# Side chains at the interface of a minibinder and a DUF2190 protein

The target was a DUF2190 family protein from a Kiritimatiellia bacterium.

Target sequence: MDARYVQRGDAIDHTPMADVAAGDIVVLANKVVGVAKLDIKTGELGALALTGVYEVAKATGFAVAAGMEVGWNPTTKQAVAAGTSGSVKLGHAVALAAAGDTLVYVRLCQGLN

Starting binder sequence: GNSSSSSSSSYLRYLNRMIEQIFRHIEEEVAAKEREAGRRFSPDEKYRIRMKTLRQFRGGLSERQWRELRRRFRRRYGR

Co-folded model of the target and the binder:
Amino acid sequence: MDARYVQRGDAIDHTPMADVAAGDIVVLANKVVGVAKLDIKTGELGALALTGVYEVAKATGFAVAAGMEVGWNPTTKQAVAAGTSGSVKLGHAVALAAAGDTLVYVRLCQGLN
Amino acid sequence: GNSSSSSSSSYLRYLNRMIEQIFRHIEEEVAAKEREAGRRFSPDEKYRIRMKTLRQFRGGLSERQWRELRRRFRRRYGR
């Protein structure tokens, strides 16, 4: 047996180094992306959601079809085309977003960046 | 393995649905631009718009997916 189910893993513990507001997308070690559902003060234990569908601000100039990977640029705080320099994997679009759209609906997905 | 064959079938269905969605969006874009312009476009004008719209999806695709999308685009719309 190569794996045993332990838990669903919908959220993880997080103790931030700076205040986190509800709705913030947090990047851990450029690998794991989560959403804070509640405010988390510096040094206090909180949680980051690792699953779910979220409406996310989107950079213009690229399009995605449903199921395509979407990146996150933590500097500009926008969804960007996957593989964009300075970006990490956010997840996959659940609906098409056109190049001129400023919002995209993304299901969070953890993976290698 | 045999499990890989099953996963490949699911991947192919996903890829097909993605490409159909992209081509539908491309045709919607051509129609919208024709409506804004108040005229029909020539085949060459349409092809240029389609190629420009197709390239907007490049960043979200692997090299393999991009090659396949372009191959199907040529088959569907021309060279």
């Amino acid at each position: 047996m190569d794996a045993r189910y332990v838990q669903r893993g919908d959220a993880i513990d997080h103790t931030p180094m700076a205040d986190v507001a509800a709705g913030d997308i947090v990047v851990l070690a450029n690998k794991v992306v989560g959403v804070a559902k509640l405010d988390i003060k510096t040094g206090e234990l909180g949680a980051l959601a690792l699953t779910g569908v979220y409406e996310v601000a989107k950079a213009t100039g690229f399009a995605v079809a449903a199921g395509m990977e979407v990146g996150w640029n933590p500097t500009t705080k926008q969804a960007v085309a996957a593989g964009t320099s300075g970006s990490v994997k956010l997840g996959h679009a659940v609906a098409l977003a056109a190049a001129g759209d400023t919002l995209v609906y993304v299901r969070l997905c953890q993976g290698l960046n | 393995g045999n499990s890989s064959s099953s996963s490949s079938s699911s991947y192919l269905r996903y890829l097909n649905r993605m490409i159909e969605q992209i081509f539908r969006h491309i045709e919607e874009e051509v129609a919208a631009k024709e409506r804004e312009a108040g005229r029909r476009f020539s085949p060459d004008e349409k092809y240029r718009i389609r190629m420009k719209t197709l390239r907007q999806f490049r960043g979200g695709l692997s090299e393999r997916q991009w090659r396949e999308l372009r191959r199907r685009f040529r088959r569907r719309y021309g060279r």

All structures and binding changes described here were computed, not measured.

## The binder's helices against the target's strand and loops

The first variant changed Gln56 to Leu and Phe57 to Val in the binder's second helix. What the pair did, basically, was cut predicted binding sharply. Gln56 had made a backbone-to-backbone hydrogen bond with target Ala63 and touched Ala99, while Phe57 had rested against target Ala63, Val64, Ala65, Met68 and Leu96. The variant could not be placed reliably on the target. Valine may have been too small for that nonpolar patch, though either replacement could have been responsible. The starting design remained the template, the sequence on which the next variant was built.

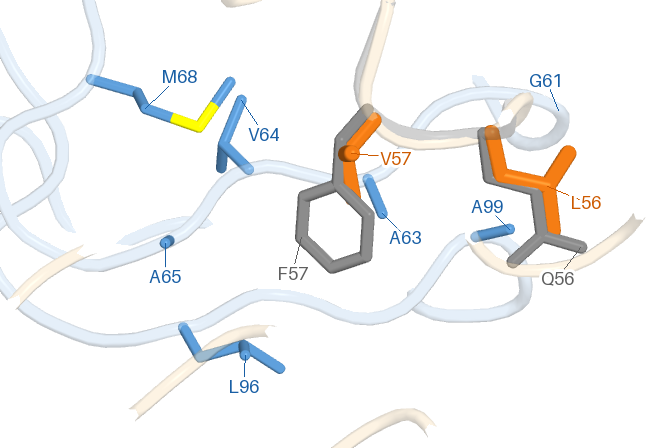
Gln56 to Leu and Phe57 to Val, overlaid on the template's pose, with old side chains gray, new ones orange and target residues, including Ala63, Met68, Leu96 and Ala99, blue. Here and below, any dashes link polar atoms that lie close in one sampled model; the text goes by what most predictions agree on, which may be fewer bonds.

The binder bearing Tyr14 to Phe, in the first helix, was predicted to stick better than the template. Tyrosine had lain against Gly67, in a target strand, and hydrogen bonded to its backbone. Phenylalanine kept the packing without the bond. Glycine leaves the backbone accessible to a flat ring, and the hydroxyl's bond may not have repaid the cost of shedding water. Phe14 was carried forward.

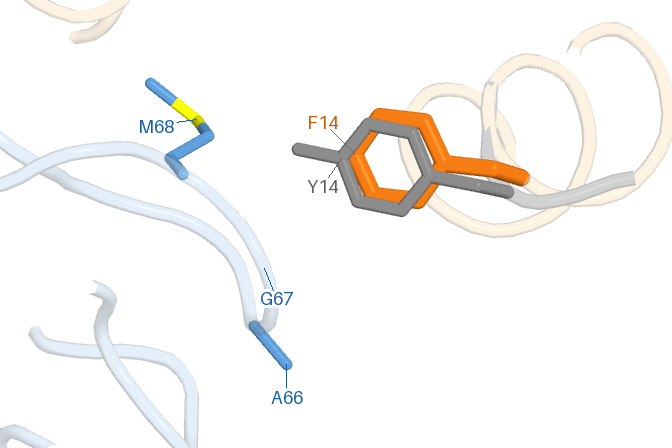
Tyr14 to Phe beside target Ala66, Gly67 and Met68.

Next came Phe14 to Ile with Gly60 to Val; predicted affinity fell far below the template's. Phe14 had covered target Gly67, and Gly60, in a binder loop, had grazed target Met68, Glu69 and Ala82. No dependable bound arrangement emerged. Losing the ring or crowding the loop could each have done harm, and neither replacement was kept.

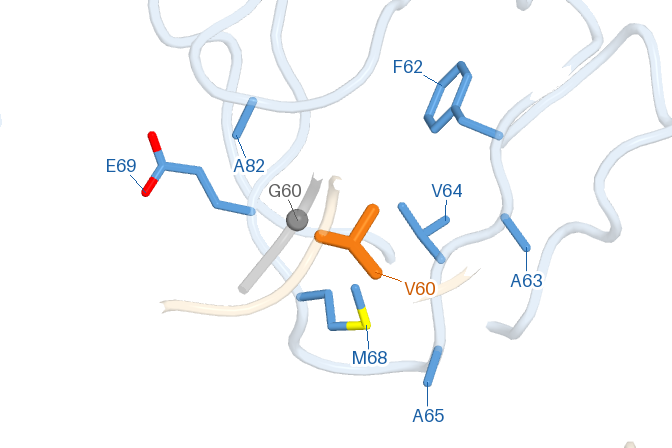
Gly60 to Val, overlaid on the template's pose, near target Met68, Glu69 and Ala82.

What Phe14 to Tyr and Phe57 to Tyr did together was greatly reduce modelled binding. The phenylalanines had met target Gly67 and the patch around Val64, respectively, but the variant's placement was uncertain. Because Tyr14 merely restored the starting residue, which had supported a defined interface, suspicion fell mainly on Tyr57. Its hydroxyl was probably poorly accommodated among nonpolar side chains.

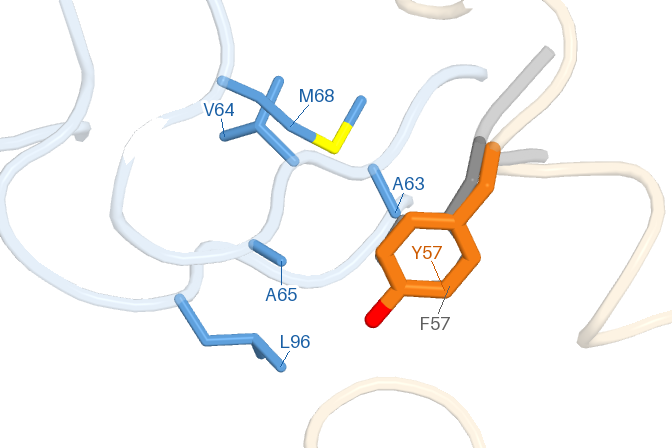
Phe57 to Tyr among target Ala63, Val64, Ala65, Met68 and Leu96.

A binder carrying Ile22 to Thr and Gln56 to Arg was expected to hold the target far less well than the template. Ile22, in the first helix, had touched target Ala65, and Gln56 had met target Ala63 and Ala99. The new contacts could not be established. Both replacements put more polar groups near alanines, a plausible mismatch, but their effects could not be separated.

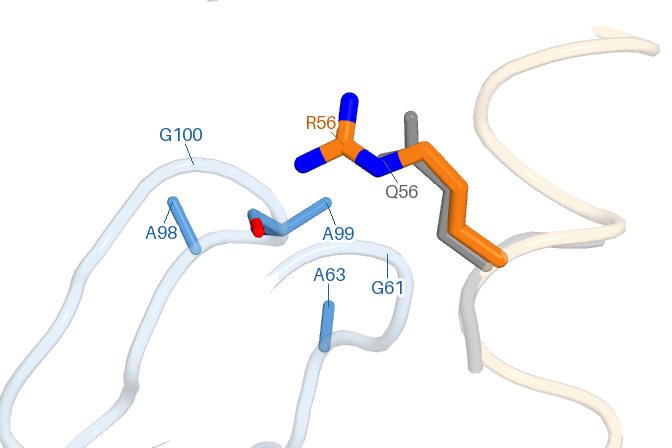
Gln56 to Arg, overlaid on the template's pose, near target Ala63, Ala98 and Ala99.

Phe14 to Leu was tried alone on the binder; computed affinity dropped steeply. Where the template had set a ring against target Gly67, this variant found no convincing position on the target. Leucine is also hydrophobic, so greasiness was apparently insufficient here, and its branched shape may have fitted the strand poorly.

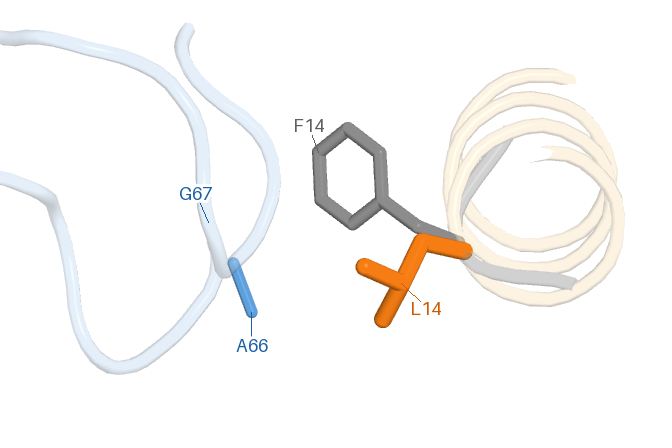
Phe14 to Leu, overlaid on the template's pose, beside target Ala66 and Gly67.

The effect of Met18 to Ser with Gln21 to Arg, both in the binder's first helix, was a large loss of predicted binding. Met18 had leaned on target Met68. Gln21 had packed against target Ala65 and Leu96 and hydrogen bonded to the backbone of Ala66. With no trustworthy complex to inspect, two explanations stayed open: serine offered too little nonpolar surface, or the longer, charged arginine could not stand in for glutamine's amide.

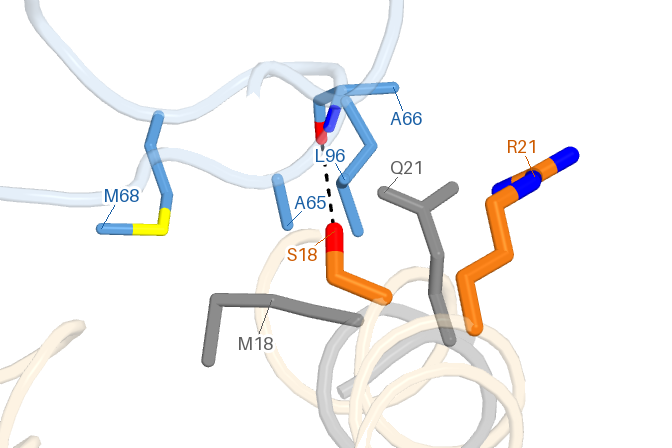
Met18 to Ser and Gln21 to Arg with target Ala65, Ala66, Met68 and Leu96.

The binder with Ser5 to Gly, Ser10 to Ala and Gln56 to Asp was predicted to stick less well than the template. Positions 5 and 10, in the first helix, made no lasting target contact before or after. Asp56 preserved both the backbone bond to target Ala63 and the contact with Ala99, so the contacts did not explain the decline. Glycine and aspartate are both poor helix formers, which may have mattered.

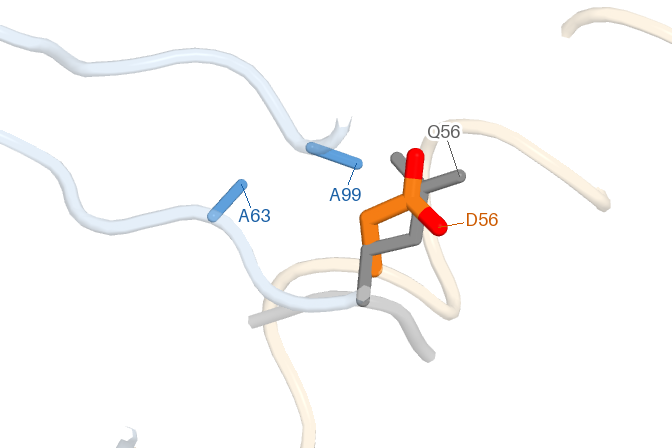
Gln56 to Asp beside target Ala63 and Ala99.

Another variant changed binder Phe14 to Pro; predicted affinity decreased. The packing against target Gly67 disappeared, and proline made no consistent contact in its place. That again suggested a useful role for the ring. The contacts did not reveal why proline, which usually disturbs helices, cost less than leucine had.

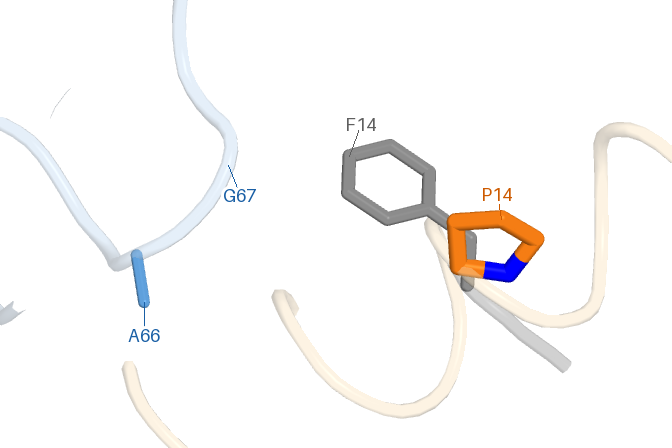
Phe14 to Pro near target Ala66 and Gly67.

What His25 to Lys and Phe57 to Gln did was weaken modelled binding severely. His25, in the binder's first helix, had rested on target Leu96 and Ala98, and Phe57 had also reached Leu96. The variant had no well-defined binding mode. Exchanging both rings for flexible polar chains probably suited this nonpolar surface badly, although neither replacement was tested alone.

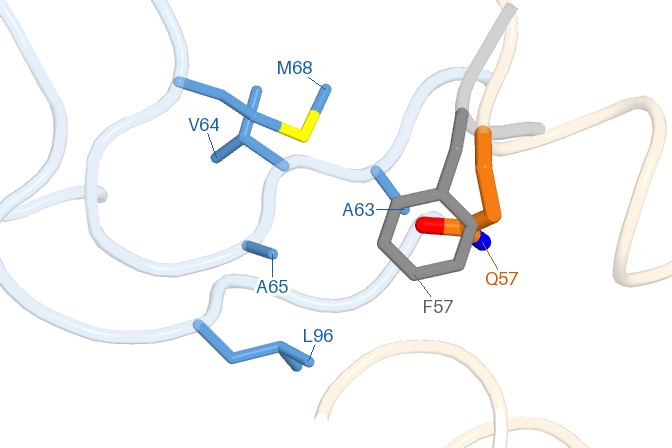
Phe57 to Gln, overlaid on the template's pose, among target Ala63, Val64, Ala65, Met68 and Leu96.

The binder bearing His25 to Val and Gln56 to Phe was computed to bind far more weakly than the template. The old residues had touched the target loop at Leu96, Ala98 and Ala99, while the new ones could not be located on the target with confidence. Added hydrophobicity was thus no guarantee of a fit. Valine may have lacked reach, or phenylalanine may have lacked room.

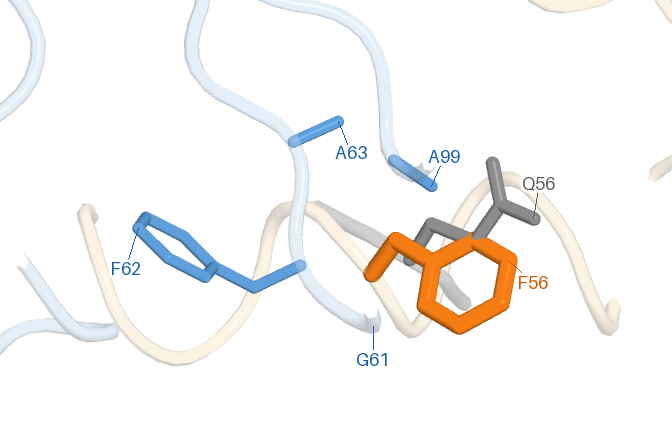
Gln56 to Phe near target Gly61, Phe62, Ala63 and Ala99.

## The binder's loop and its neighbours around target Met68

Gly60 to Glu and Leu61 to Val were paired in the binder's loop; predicted affinity fell a long way. Gly60 had brushed target Met68, Glu69 and Ala82, and Leu61 had packed against Met68. No reliable complex was obtained. Repulsion between the new glutamate and target Glu69 was one possible cause, and valine's shorter reach was another.

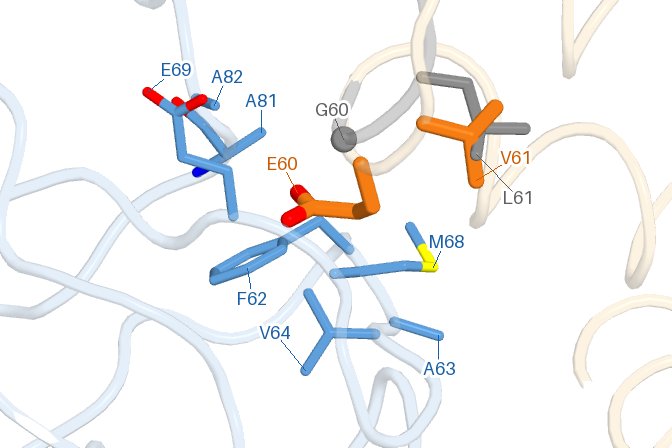
Gly60 to Glu and Leu61 to Val, overlaid on the template's pose, near target Met68, Glu69 and Ala82.

On its own, what Leu61 to Asn did was reduce predicted binding. Leucine's packing against target Met68 dwindled to a glancing contact with asparagine. Elsewhere, binder Gln21 gained packing against target Ala66 and lost it against Leu96. Since asparagine is roughly leucine's shape but polar, the result suggested that Met68 was better served by a hydrophobic partner.

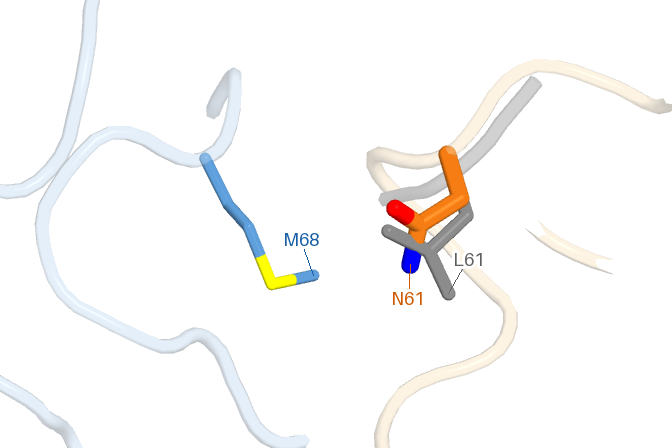
Leu61 to Asn beside target Met68.

The binder carrying only Phe57 to Met was predicted to stick far worse than the template. The ring had spanned the target's Ala63 to Ala65 stretch, Met68 and Leu96, and without it the binder had no credible placement. This variant isolated position 57. Even a sizeable hydrophobic substitute fell short, implying that the broad, rigid ring mattered.

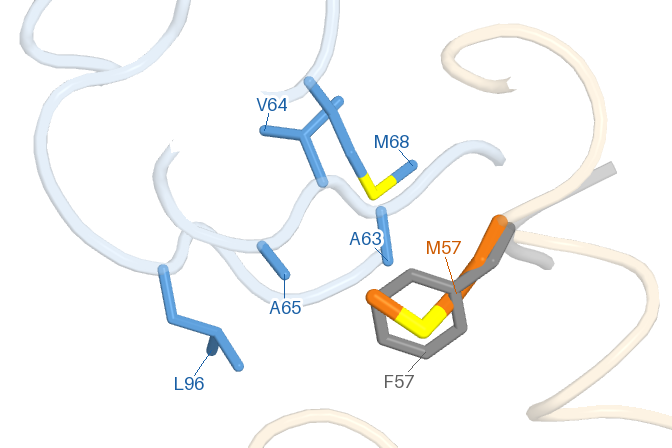
Phe57 to Met among target Ala63, Val64, Ala65, Met68 and Leu96.

Phe57 to Leu was then combined with Leu61 to Phe; modelled affinity decreased greatly. Both original binder residues had touched target Met68, and swapping them left the bound arrangement unresolved. The overall composition was unchanged, so the location of each shape seemed important, although the loss could not be assigned to one site. The template still differed from the start only by Phe14.

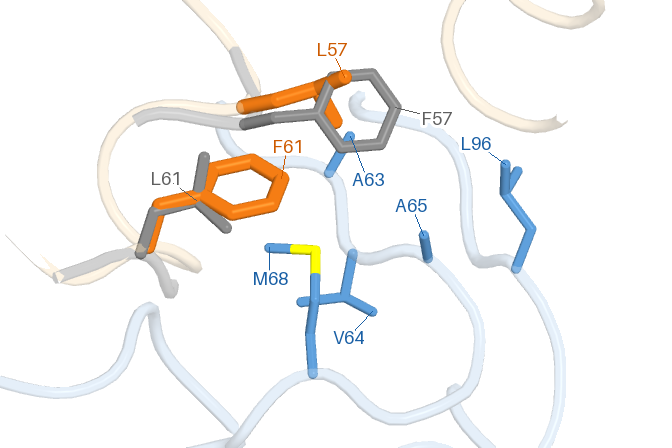
Phe57 to Leu and Leu61 to Phe, overlaid on the template's pose, near target Val64, Met68 and Leu96.

What Gly1 to Asn, Gln56 to Ala and Gly59 to Pro did, collectively, was boost predicted binding. Binder position 1 had no persistent target contact in either form. Ala56 gave up the contact with target Ala99 but kept the backbone bond to Ala63, which does not involve the side chain. In the loop, Pro59 skimmed target Ala81 and Ala82 as glycine had, and now also Phe62. Binder Phe57 lost its contact with target Met68.

These contacts did not clearly account for the gain. Alanine favors helices and proline restricts loops, so the binder may have been better prearranged for binding, but no single replacement could be credited. All three entered the template.

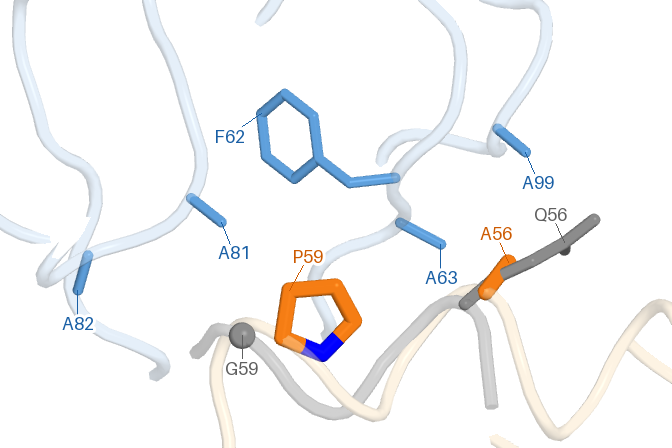
Gln56 to Ala and Gly59 to Pro with target Phe62, Ala63, Ala81, Ala82 and Ala99.

The binder bearing Leu12 to Arg and Leu61 to Met was expected to stick better than this updated template. Position 12, in the first helix, had no regular contact with the target before or after, while Met61 packed against target Met68 as leucine had. Flexible, nonpolar methionine may have settled more comfortably there, though a contribution from arginine could not be excluded. Both were kept.

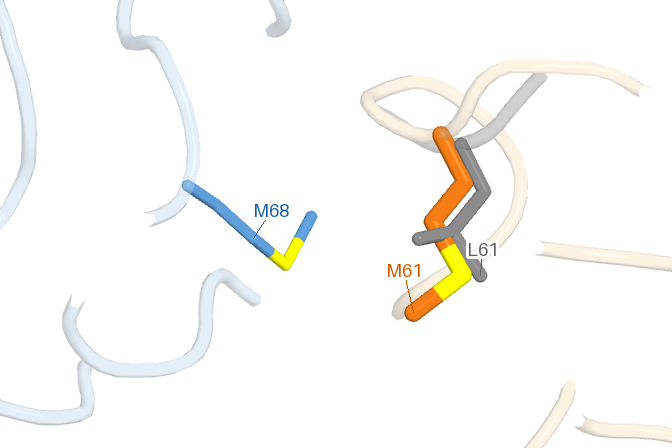
Leu61 to Met beside target Met68.

Met18 to Val in the binder's first helix came with Arg58 to Lys in the second; predicted affinity increased over the template's. Val18 retained the contact with target Met68, and neither residue at 58 engaged the target steadily. Binder Gln21 stopped packing against target Leu96, as did binder Ile22 against target Ala65, so the contacts left the improvement unexplained. Compact valine has less freedom to lose on binding than methionine, which might have helped, but its effect was not isolated. Both replacements were retained.

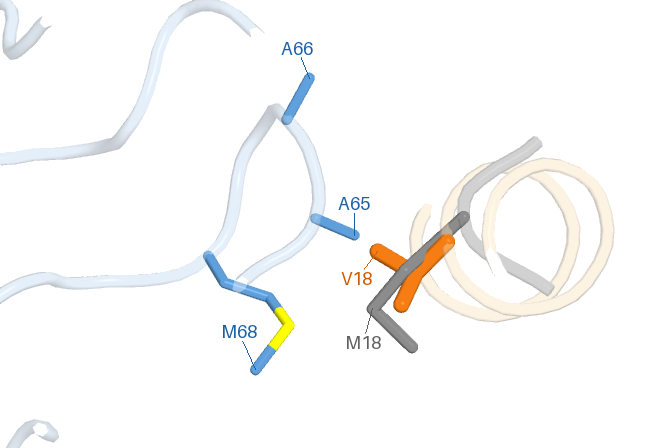
Met18 to Val near target Ala65, Ala66 and Met68.

## The interface as a whole

That variant was the best design overall, with a confidently modelled interface and predicted binding far better than the start's. It carried Gly1 to Asn, Leu12 to Arg, Tyr14 to Phe, Met18 to Val, Gln56 to Ala, Arg58 to Lys, Gly59 to Pro and Leu61 to Met.

Final binder sequence: NNSSSSSSSSYRRFLNRVIEQIFRHIEEEVAAKEREAGRRFSPDEKYRIRMKTLRAFKPGMSERQWRELRRRFRRRYGR

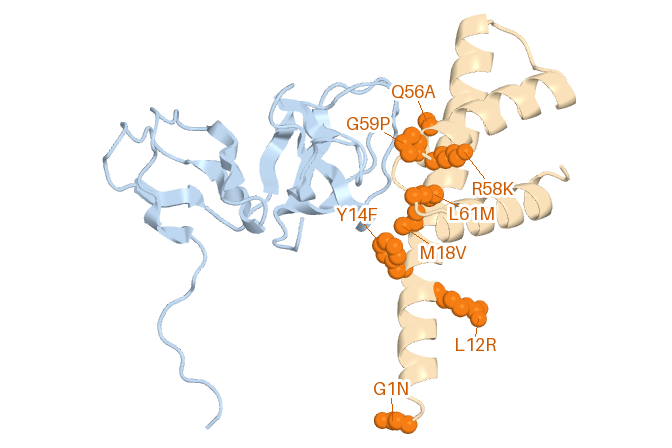
The whole final complex, with the target pale blue, the binder pale orange and side chains that differ from the start as orange spheres.

The predictions favored a binder that met this target's nonpolar surface with closely fitting shapes and directed its hydrogen bonds to the target's backbone. The clearest preferences were for phenylalanine at binder position 57, against target Ala63, Val64, Ala65 and Leu96, and at position 14, over target Gly67. Around target Met68, they favored nonpolar side chains, with Val18 and Met61 in the best design.

That design also kept Gln21, packed against target Ala65 and Ala66 and bonded to the latter's backbone, and His25 against target Leu96. Small Ala56 supplied the backbone bond to target Ala63, and Pro59 ended up resting on target Phe62. These binder positions were changed only alongside others, so their individual preferences were less certain, as was the case for keeping Ile22 and Gly60.

The predictions argued against replacing Phe57, even with another hydrophobic residue, against removing the aromatic ring at 14, and against a polar residue such as asparagine at 61. More tentatively, they disfavored bulky or charged replacements at 56 and added side chains at 60. They did not simply reward more contacts, since the favored designs gave some up while keeping both phenylalanines in place and target Met68 in nonpolar company.